Designing a minibinder against a Bacteroidota helix-turn-helix protein

The starting binder covers the N-terminal helix of a helix-turn-helix domain protein from Bacteroidota, a surface of greasy side chains and lysines. The structures and effects described here are all computed, not measured, and real binding may differ.

Target: MLFNLIGKSMAKREKVNLNRLRIVLAEKNKTNRWLAEQLGVTEGTVSKWATNTHQPTLETLYQISVLFKIDIHDLIESTLPKK

Starting binder: SRELEIEFYRLMVENYIRSLERQIEREEEEELREALRQLIGILRRALRRLAEDERVSEAVREVVRRQMEFQRNGDDESRERVIEALRRLVEALQ

Backbone model:
Amino acid sequence: MLFNLIGKSMAKREKVNLNRLRIVLAEKNKTNRWLAEQLGVTEGTVSKWATNTHQPTLETLYQISVLFKIDIHDLIESTLPKK
Amino acid sequence: SRELEIEFYRLMVENYIRSLERQIEREEEEELREALRQLIGILRRALRRLAEDERVSEAVREVVRRQMEFQRNGDDESRERVIEALRRLVEALQ
Repeated sequence: MLFNLIGKSMAKREKVNLNRLRIVLAEKNKTNRWLAEQLGVTEGTVSKWATNTHQPTLETLYQISVLFKIDIHDLIESTLPKK
Repeated sequence: SRELEIEFYRLMVENYIRSLERQIEREEEEELREALRQLIGILRRALRRLAEDERVSEAVREVVRRQMEFQRNGDDESRERVIEALRRLVEALQ
């Protein structure tokens, strides 16, 4: 019982996909490098965003949405359950 | 040296305890909070015996190793290895 509950608590802390940057980059046929150049950041920074290892700031998401001419919500994973 | 090695593991366990205390502050489920408090108690018992009990010392080293792997990887396999190491620590404390 105790170890099952500890395991449940640890699972809550696993990485969660919060952003859809990788998907949007693929849809727009753009590379991490291209986006890094547009934003003035490193390719490694964009890679960490795309793998959801780190998150862009809200301001950065806004800039990306303007750059791609998409809704900022297209860059964020839905919190609603899928049917 | 042995003394420095023991001090290293003491610090790592203390850091783990502090992390668990922060998790309790964020956790909304009382059942999970209580489980985390019990884990902290286990780790504190281990700290009291770390320098004197080789079985406890060995089990603590395993917990620290697996916890570091989990912090890096964050996957189901590394999580299960932490759980197994914790089971062995509890056994060593009996």

The binder's second and fourth helices lie against the target's Leu2, Phe3, Leu5, Ile6 and Met10, while its Glu27 and Glu29 pair with target lysines. Each variant is compared with the best design so far. Residues belong to the binder unless identified as the target's.

What follows from Gln38→His/Gly74→Pro/Val82→Glu/Arg87→Thr? Gln38, Val82 and Arg87 rest on the target's Leu2, Met10 and Phe3, respectively; Gly74 has no steady partner. Predicted affinity is lower, and the complex has no reliable arrangement. A charge beside the methionine may be costly.

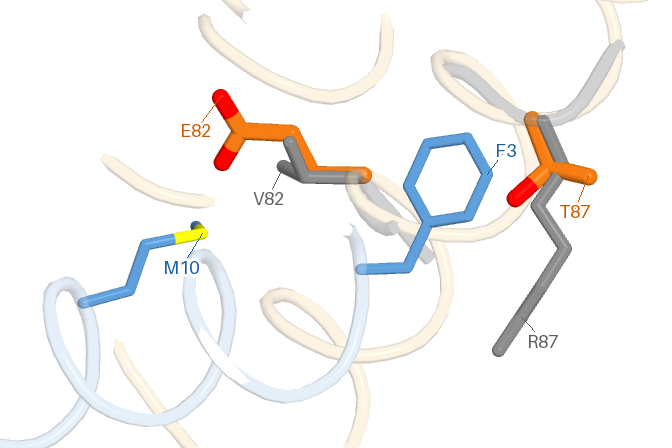
Val82→Glu and Arg87→Thr near the target's Phe3 and Met10, with old side chains gray, new ones orange and target residues blue. These views use one predicted model apiece and draw its polar contacts as dashes; the text counts only contacts that most of the models share.

How does Glu27→Lys/Gln38→Asn/Asp75→His fare? Glu27 pairs with the target's Lys12, Gln38 meets its Leu2, and Asp75 has no regular contact. The calculation disfavors this variant and cannot place it with confidence. Lysine facing lysine plausibly turns attraction into repulsion.

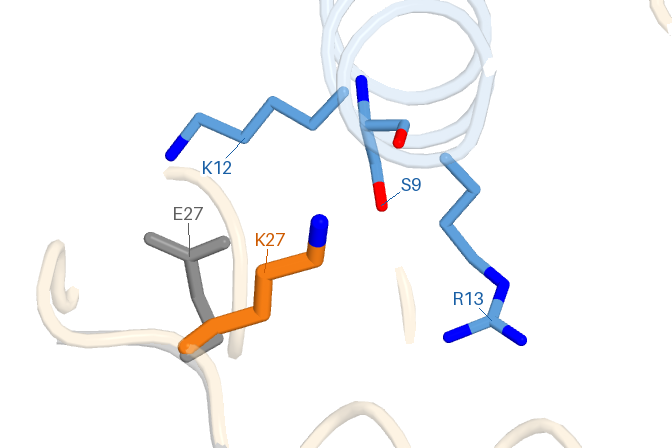
Glu27→Lys beside the target's Ser9, Lys12 and Arg13.

What about Gln67→Tyr/Gln71→Asn/Arg79→Ile/Arg87→Lys? Gln67 grazes the target's Met10, Gln71 is free, Arg79 covers the target's Gly7, Met10 and Ala11, and Arg87 its Phe3. Predicted binding is improved, and all four edits are kept. Asn71 hydrogen-bonds to the target's Arg13, which Tyr67 brushes. Ile79 sits on the target's Met10 and Ala11, and Lys87 on its Phe3. The new bond and a nonpolar residue 79 may outweigh losing Glu29's link to the target's Lys12 and Val90's to its Phe3.

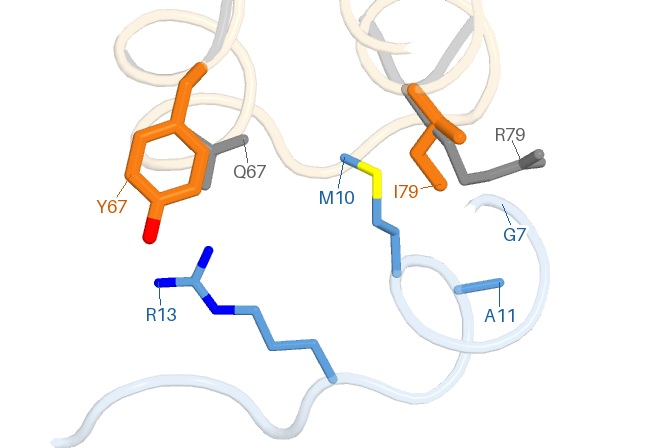
Arg79→Ile and Gln67→Tyr with the target's Gly7, Met10, Ala11 and Arg13.

What does Phe8→Tyr/Leu32→Ile/Asp76→Glu/Ile79→Glu do? Phe8 and Asp76 lack steady contacts; Leu32 lies on the target's Leu5 and Lys8, and Ile79 on its Met10 and Ala11. This is expected to be a weaker binder. The binder shifts and Tyr8 reaches the target's Leu58, Leu61 and Ile76, but Ile32 only skims the surface and Glu29 loses the target's Lys8. Glu79 brings charge against the target's Gly7 and Met10, a possible further cost.

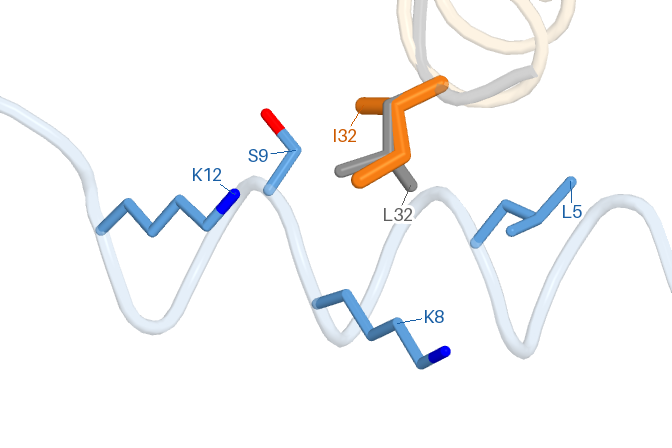
Leu32→Ile near the target's Leu5, Lys8, Ser9 and Lys12.

And Leu32→Asn/Phe70→Trp/Leu86→Asp? Leu32 meets the target's Leu5 and Lys8, Phe70 its Met10 and Arg13, and Leu86 its Phe3. The set is predicted to be harmful. In a shifted complex, Trp70 hydrogen-bonds to the target's Met10 backbone and the first helix gains contacts, but Asn32 hardly reaches the target and Asn71 loses its bond. Asp86 presses a charge on the target's Phe3, probably a poor match.

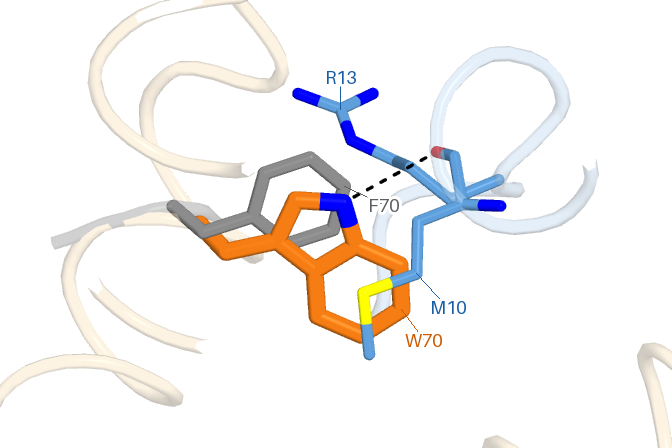
Phe70→Trp with the target's Met10 and Arg13.

How does Gln38→Ile/Leu39→Tyr/Ile83→Phe compare? Gln38 touches the target's Leu2, Leu39 its Ile6, and Ile83 its Phe3 and Ile6. Predicted affinity is far lower, with no dependable placement. Two rings may be too bulky around the target's Ile6.

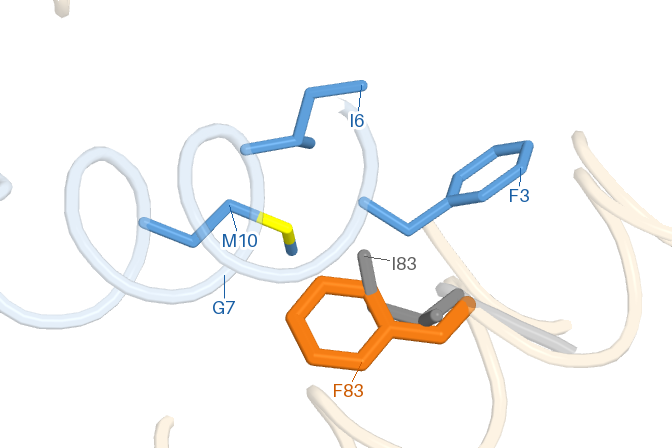
Ile83→Phe near the target's Phe3, Ile6, Gly7 and Met10.

What happens with Glu27→Arg/Glu31→Phe/Leu39→Ile? The old residues contact the target's Lys12, Leu5 and Ile6, in that order. Predicted binding is greatly reduced, and the arrangement is uncertain. Positive charge at 27 is again suspect, though the other edits may contribute.

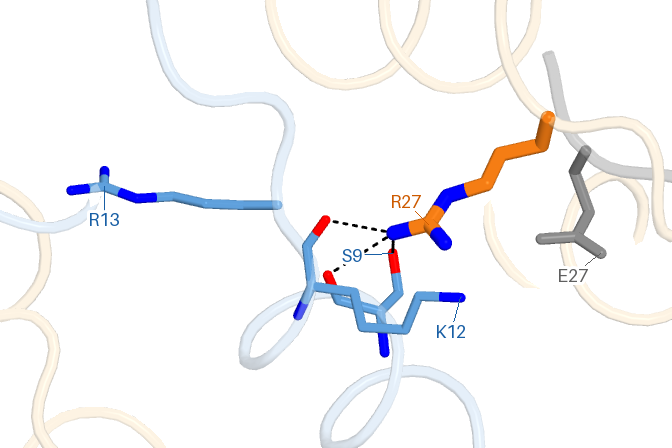
Glu27→Arg with the target's Ser9, Lys12 and Arg13.

Where does Ile42→Phe/Asn71→Gln/Ile83→Tyr/Lys87→Ser lead? Ile42 grazes the target's Leu2, Asn71 bonds to its Arg13, and Ile83 and Lys87 share its Phe3, with Ile83 also on its Ile6. The calculation strongly disfavors the variant and settles on no trustworthy complex. A ring at 83 may again fit badly, and serine offers the phenylalanine little cover.

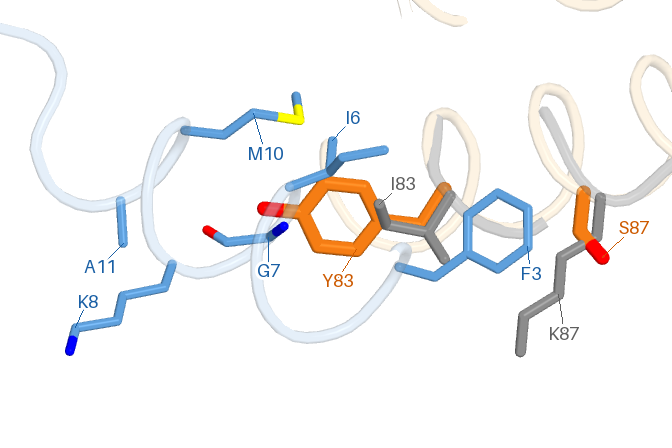
Ile83→Tyr and Lys87→Ser along the target's helix from Phe3 to Ala11.

What of Gln38→Glu/Phe70→Val/Ile83→Val? Gln38 rests on the target's Leu2, Phe70 on its Met10 and Arg13, and Ile83 on its Phe3 and Ile6. A weaker binder is expected, and its position is unclear. The valines may leave gaps; together with the earlier rings, this suggests that shape matters at 83.

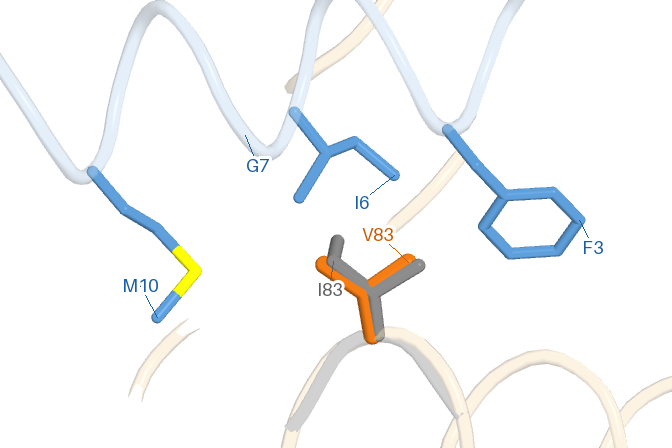
Ile83→Val near the target's Phe3, Ile6, Gly7 and Met10.

What comes of Phe8→Tyr/Tyr9→Asn/Asn15→Ile? None of these first-helix residues has a steady target contact. Predicted affinity is far higher, and all three edits are carried forward. The binder shifts: Tyr8 lies on the target's Leu58, Leu61 and Ile76, Ile15 on its Leu18 and Glu77, and Leu4 on its Leu58, Tyr62 and Ile72. Asn9 stays free. Burying this second hydrophobic patch likely outweighs the loss of Asn71's bond and some fourth-helix packing. Tyr8 also appeared in a disfavored variant, so it is no guarantee.

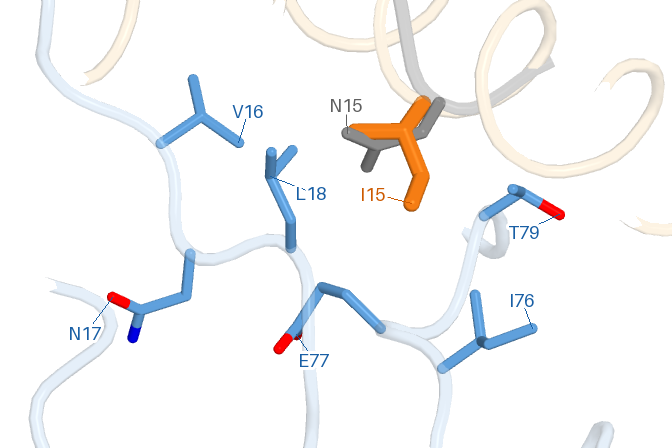
Asn15→Ile among the target's Val16, Asn17, Leu18, Ile76, Glu77 and Thr79.

How does Glu14→Arg/Leu36→Tyr/Leu39→Ile do? The old residues now touch the target's Thr79, Ser9 and Ile6, respectively. Predicted binding is reduced. Arg14 keeps its partner, Tyr36 hydrogen-bonds to the target's Ser9 and Met10 backbone, and Ile39 moves to its Phe3. However, Glu27 loses its salt bridge and Leu32 and Ala35 lose contacts, so the tyrosine may be displacing its neighbors.

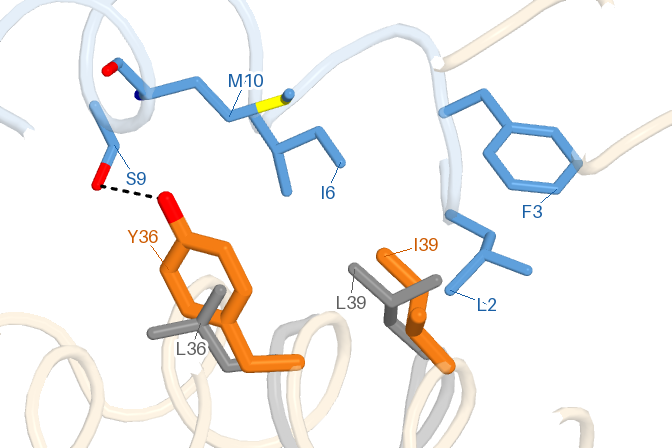
Leu36→Tyr and Leu39→Ile with the target's Leu2, Phe3, Ile6, Ser9 and Met10.

What is the effect of Arg26→Lys/Ala35→Leu/Gln38→Phe? Arg26 pairs with the target's Glu14, Ala35 meets its Leu5, and Gln38 its Leu2. The set is predicted to be very harmful. Lys26 and Phe38 keep those partners, and Leu35 spreads across the target's Leu2, Leu5 and Ile6. Yet Leu32 leaves the target's Lys8 and Leu36 its Ser9, perhaps because extra bulk wedges the helices apart.

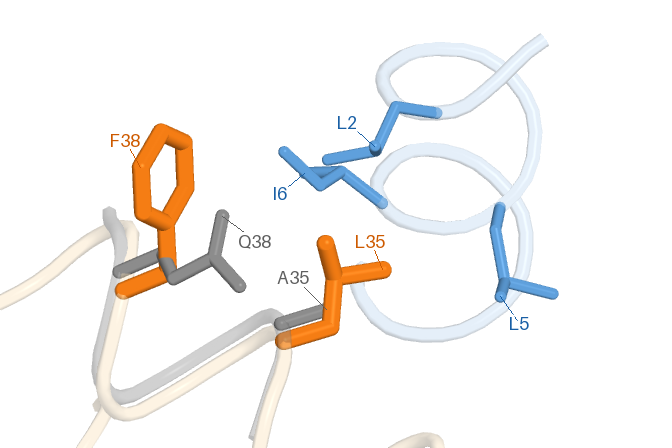
Ala35→Leu and Gln38→Phe against the target's Leu2, Leu5 and Ile6.

What about Leu11→Pro/Glu29→Asp/Leu86→Gln? Leu11 lies on the target's His73 and Ile76, Glu29 pairs with its Lys8, and Leu86 brushes its Phe3 and Ile6. This is expected to be a much weaker binder. The complex shifts, with Gln86 on the target's Phe3, while Pro11, Asp29 and Leu4 lose their partners. Proline probably distorts the first helix, and some regained contacts elsewhere do not compensate.

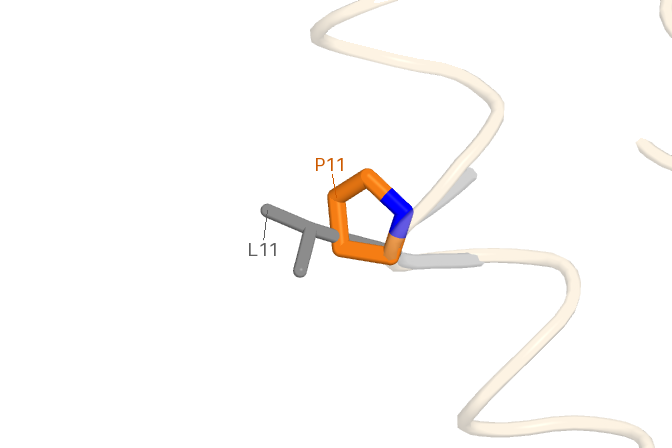
Leu11→Pro, with no target residue near enough to draw.

How does Leu11→Phe/Glu14→Asn/Arg22→Ala turn out? Leu11 covers the target's His73 and Ile76, Glu14 meets its Thr79, and Arg22 grazes its Val16. Predicted affinity falls sharply. Phe11 retains only the target's Ile76, Asn14 and Ala22 have no steady contacts, and Leu4 again loses its patch. The first helix seems to seat poorly without leucine at 11, though that edit is never tested alone.

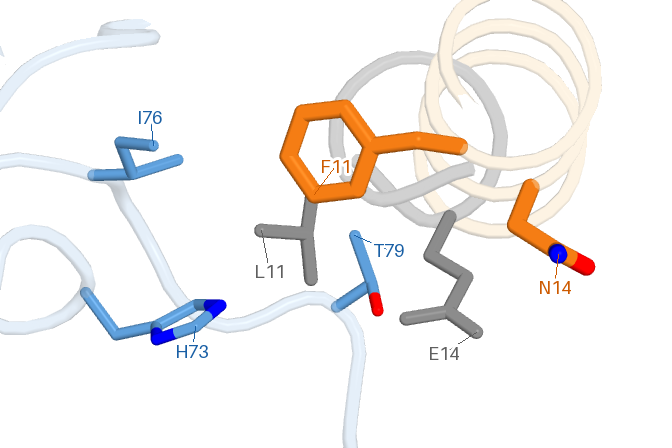
Leu11→Phe and Glu14→Asn near the target's His73, Ile76 and Thr79.

And Glu5→Gln/Arg22→Ser/Ala35→Leu? Glu5 and Arg22 lightly touch the target's Leu58 and Val16, and Ala35 rests on its Leu5. The variant is strongly disfavored by the calculation. Gln5 settles on the target's Leu58 and Leu35 on its Leu2 and Leu5, but Ser22 is out of contact and Leu4 loses the target's Tyr62. Leu32 and Leu36 lose the same contacts as with the earlier Leu35, strengthening the case for crowding.

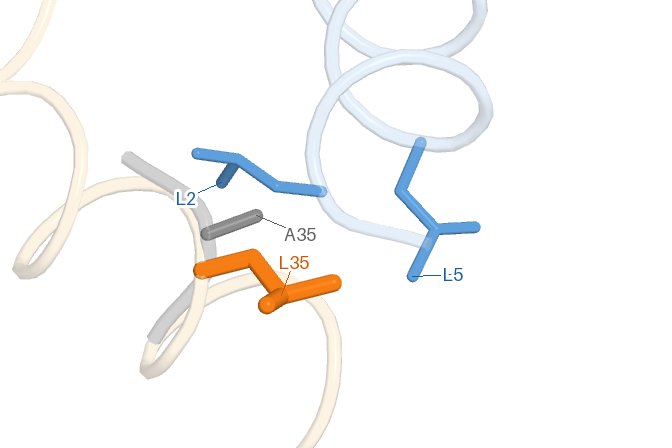
Ala35→Leu beside the target's Leu2 and Leu5.

What does Glu52→Ser/Met68→Ile/Phe70→Tyr bring? Glu52 is free, Met68 touches the target's Leu18 and Gln55, and Phe70 its Met10 and Arg13. Predicted binding is improved, and the edits are kept. Tyr70 preserves that packing and adds a hydrogen bond to the target's Met10 backbone. Ile68 keeps the target's Gln55, Asn71 takes over its Leu18, Ile15 gains its Thr79, and Ser52 stays free. The new bond may help, although Trp70 made one too in a disfavored set.

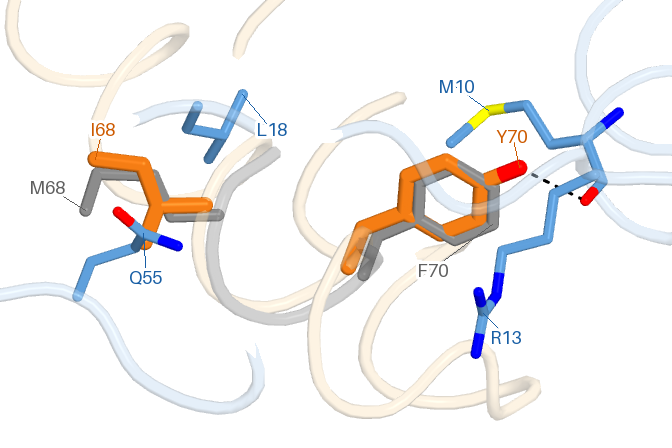
Phe70→Tyr and Met68→Ile with the target's Met10, Arg13, Leu18 and Gln55.

That variant is the best overall. It carries all three retained sets of edits, has a confidently modelled interface, and is expected to bind far more strongly than the start.

Final binder: SRELEIEYNRLMVEIYIRSLERQIEREEEEELREALRQLIGILRRALRRLASDERVSEAVREVVRRYIEYNRNGDDESIERVIEALKRLVEALQ

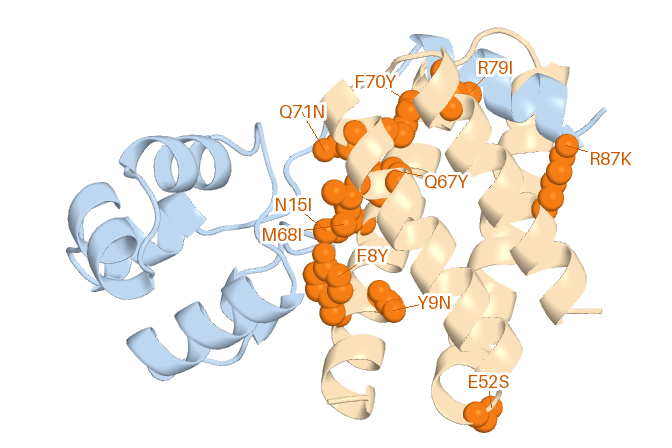
The final complex, with the target pale blue, the binder pale orange and side chains that differ from the start as orange spheres.

The predictions favor a binder that covers two hydrophobic surfaces of this target. Against the N-terminal helix, they favor aliphatic Leu32, Leu36, Leu39, Ile79, Val82 and Ile83, a small Ala35, and a ring at 70 that can hydrogen-bond to the target's Met10 backbone. On the second surface, including the target's Leu18, Leu58, Leu61, Tyr62, Ile72 and Ile76, they favor Leu4, Tyr8, Leu11 and Ile15. Polar partners complete the interface: Gln23 for the target's Ser9, Arg26 for its Glu14, Glu27 for its Lys12, and Asn71 for its Arg13 and Val16.

The predictions disfavor variants with positive charge at 27, acids at 79, 82 or 86, added bulk at 35 or 36, or replacements for Leu11, Leu32, Gln38, Leu39 or Ile83. Because edits always came in groups, these preferences are inferences, and a new contact appears useful only when the surrounding fit holds.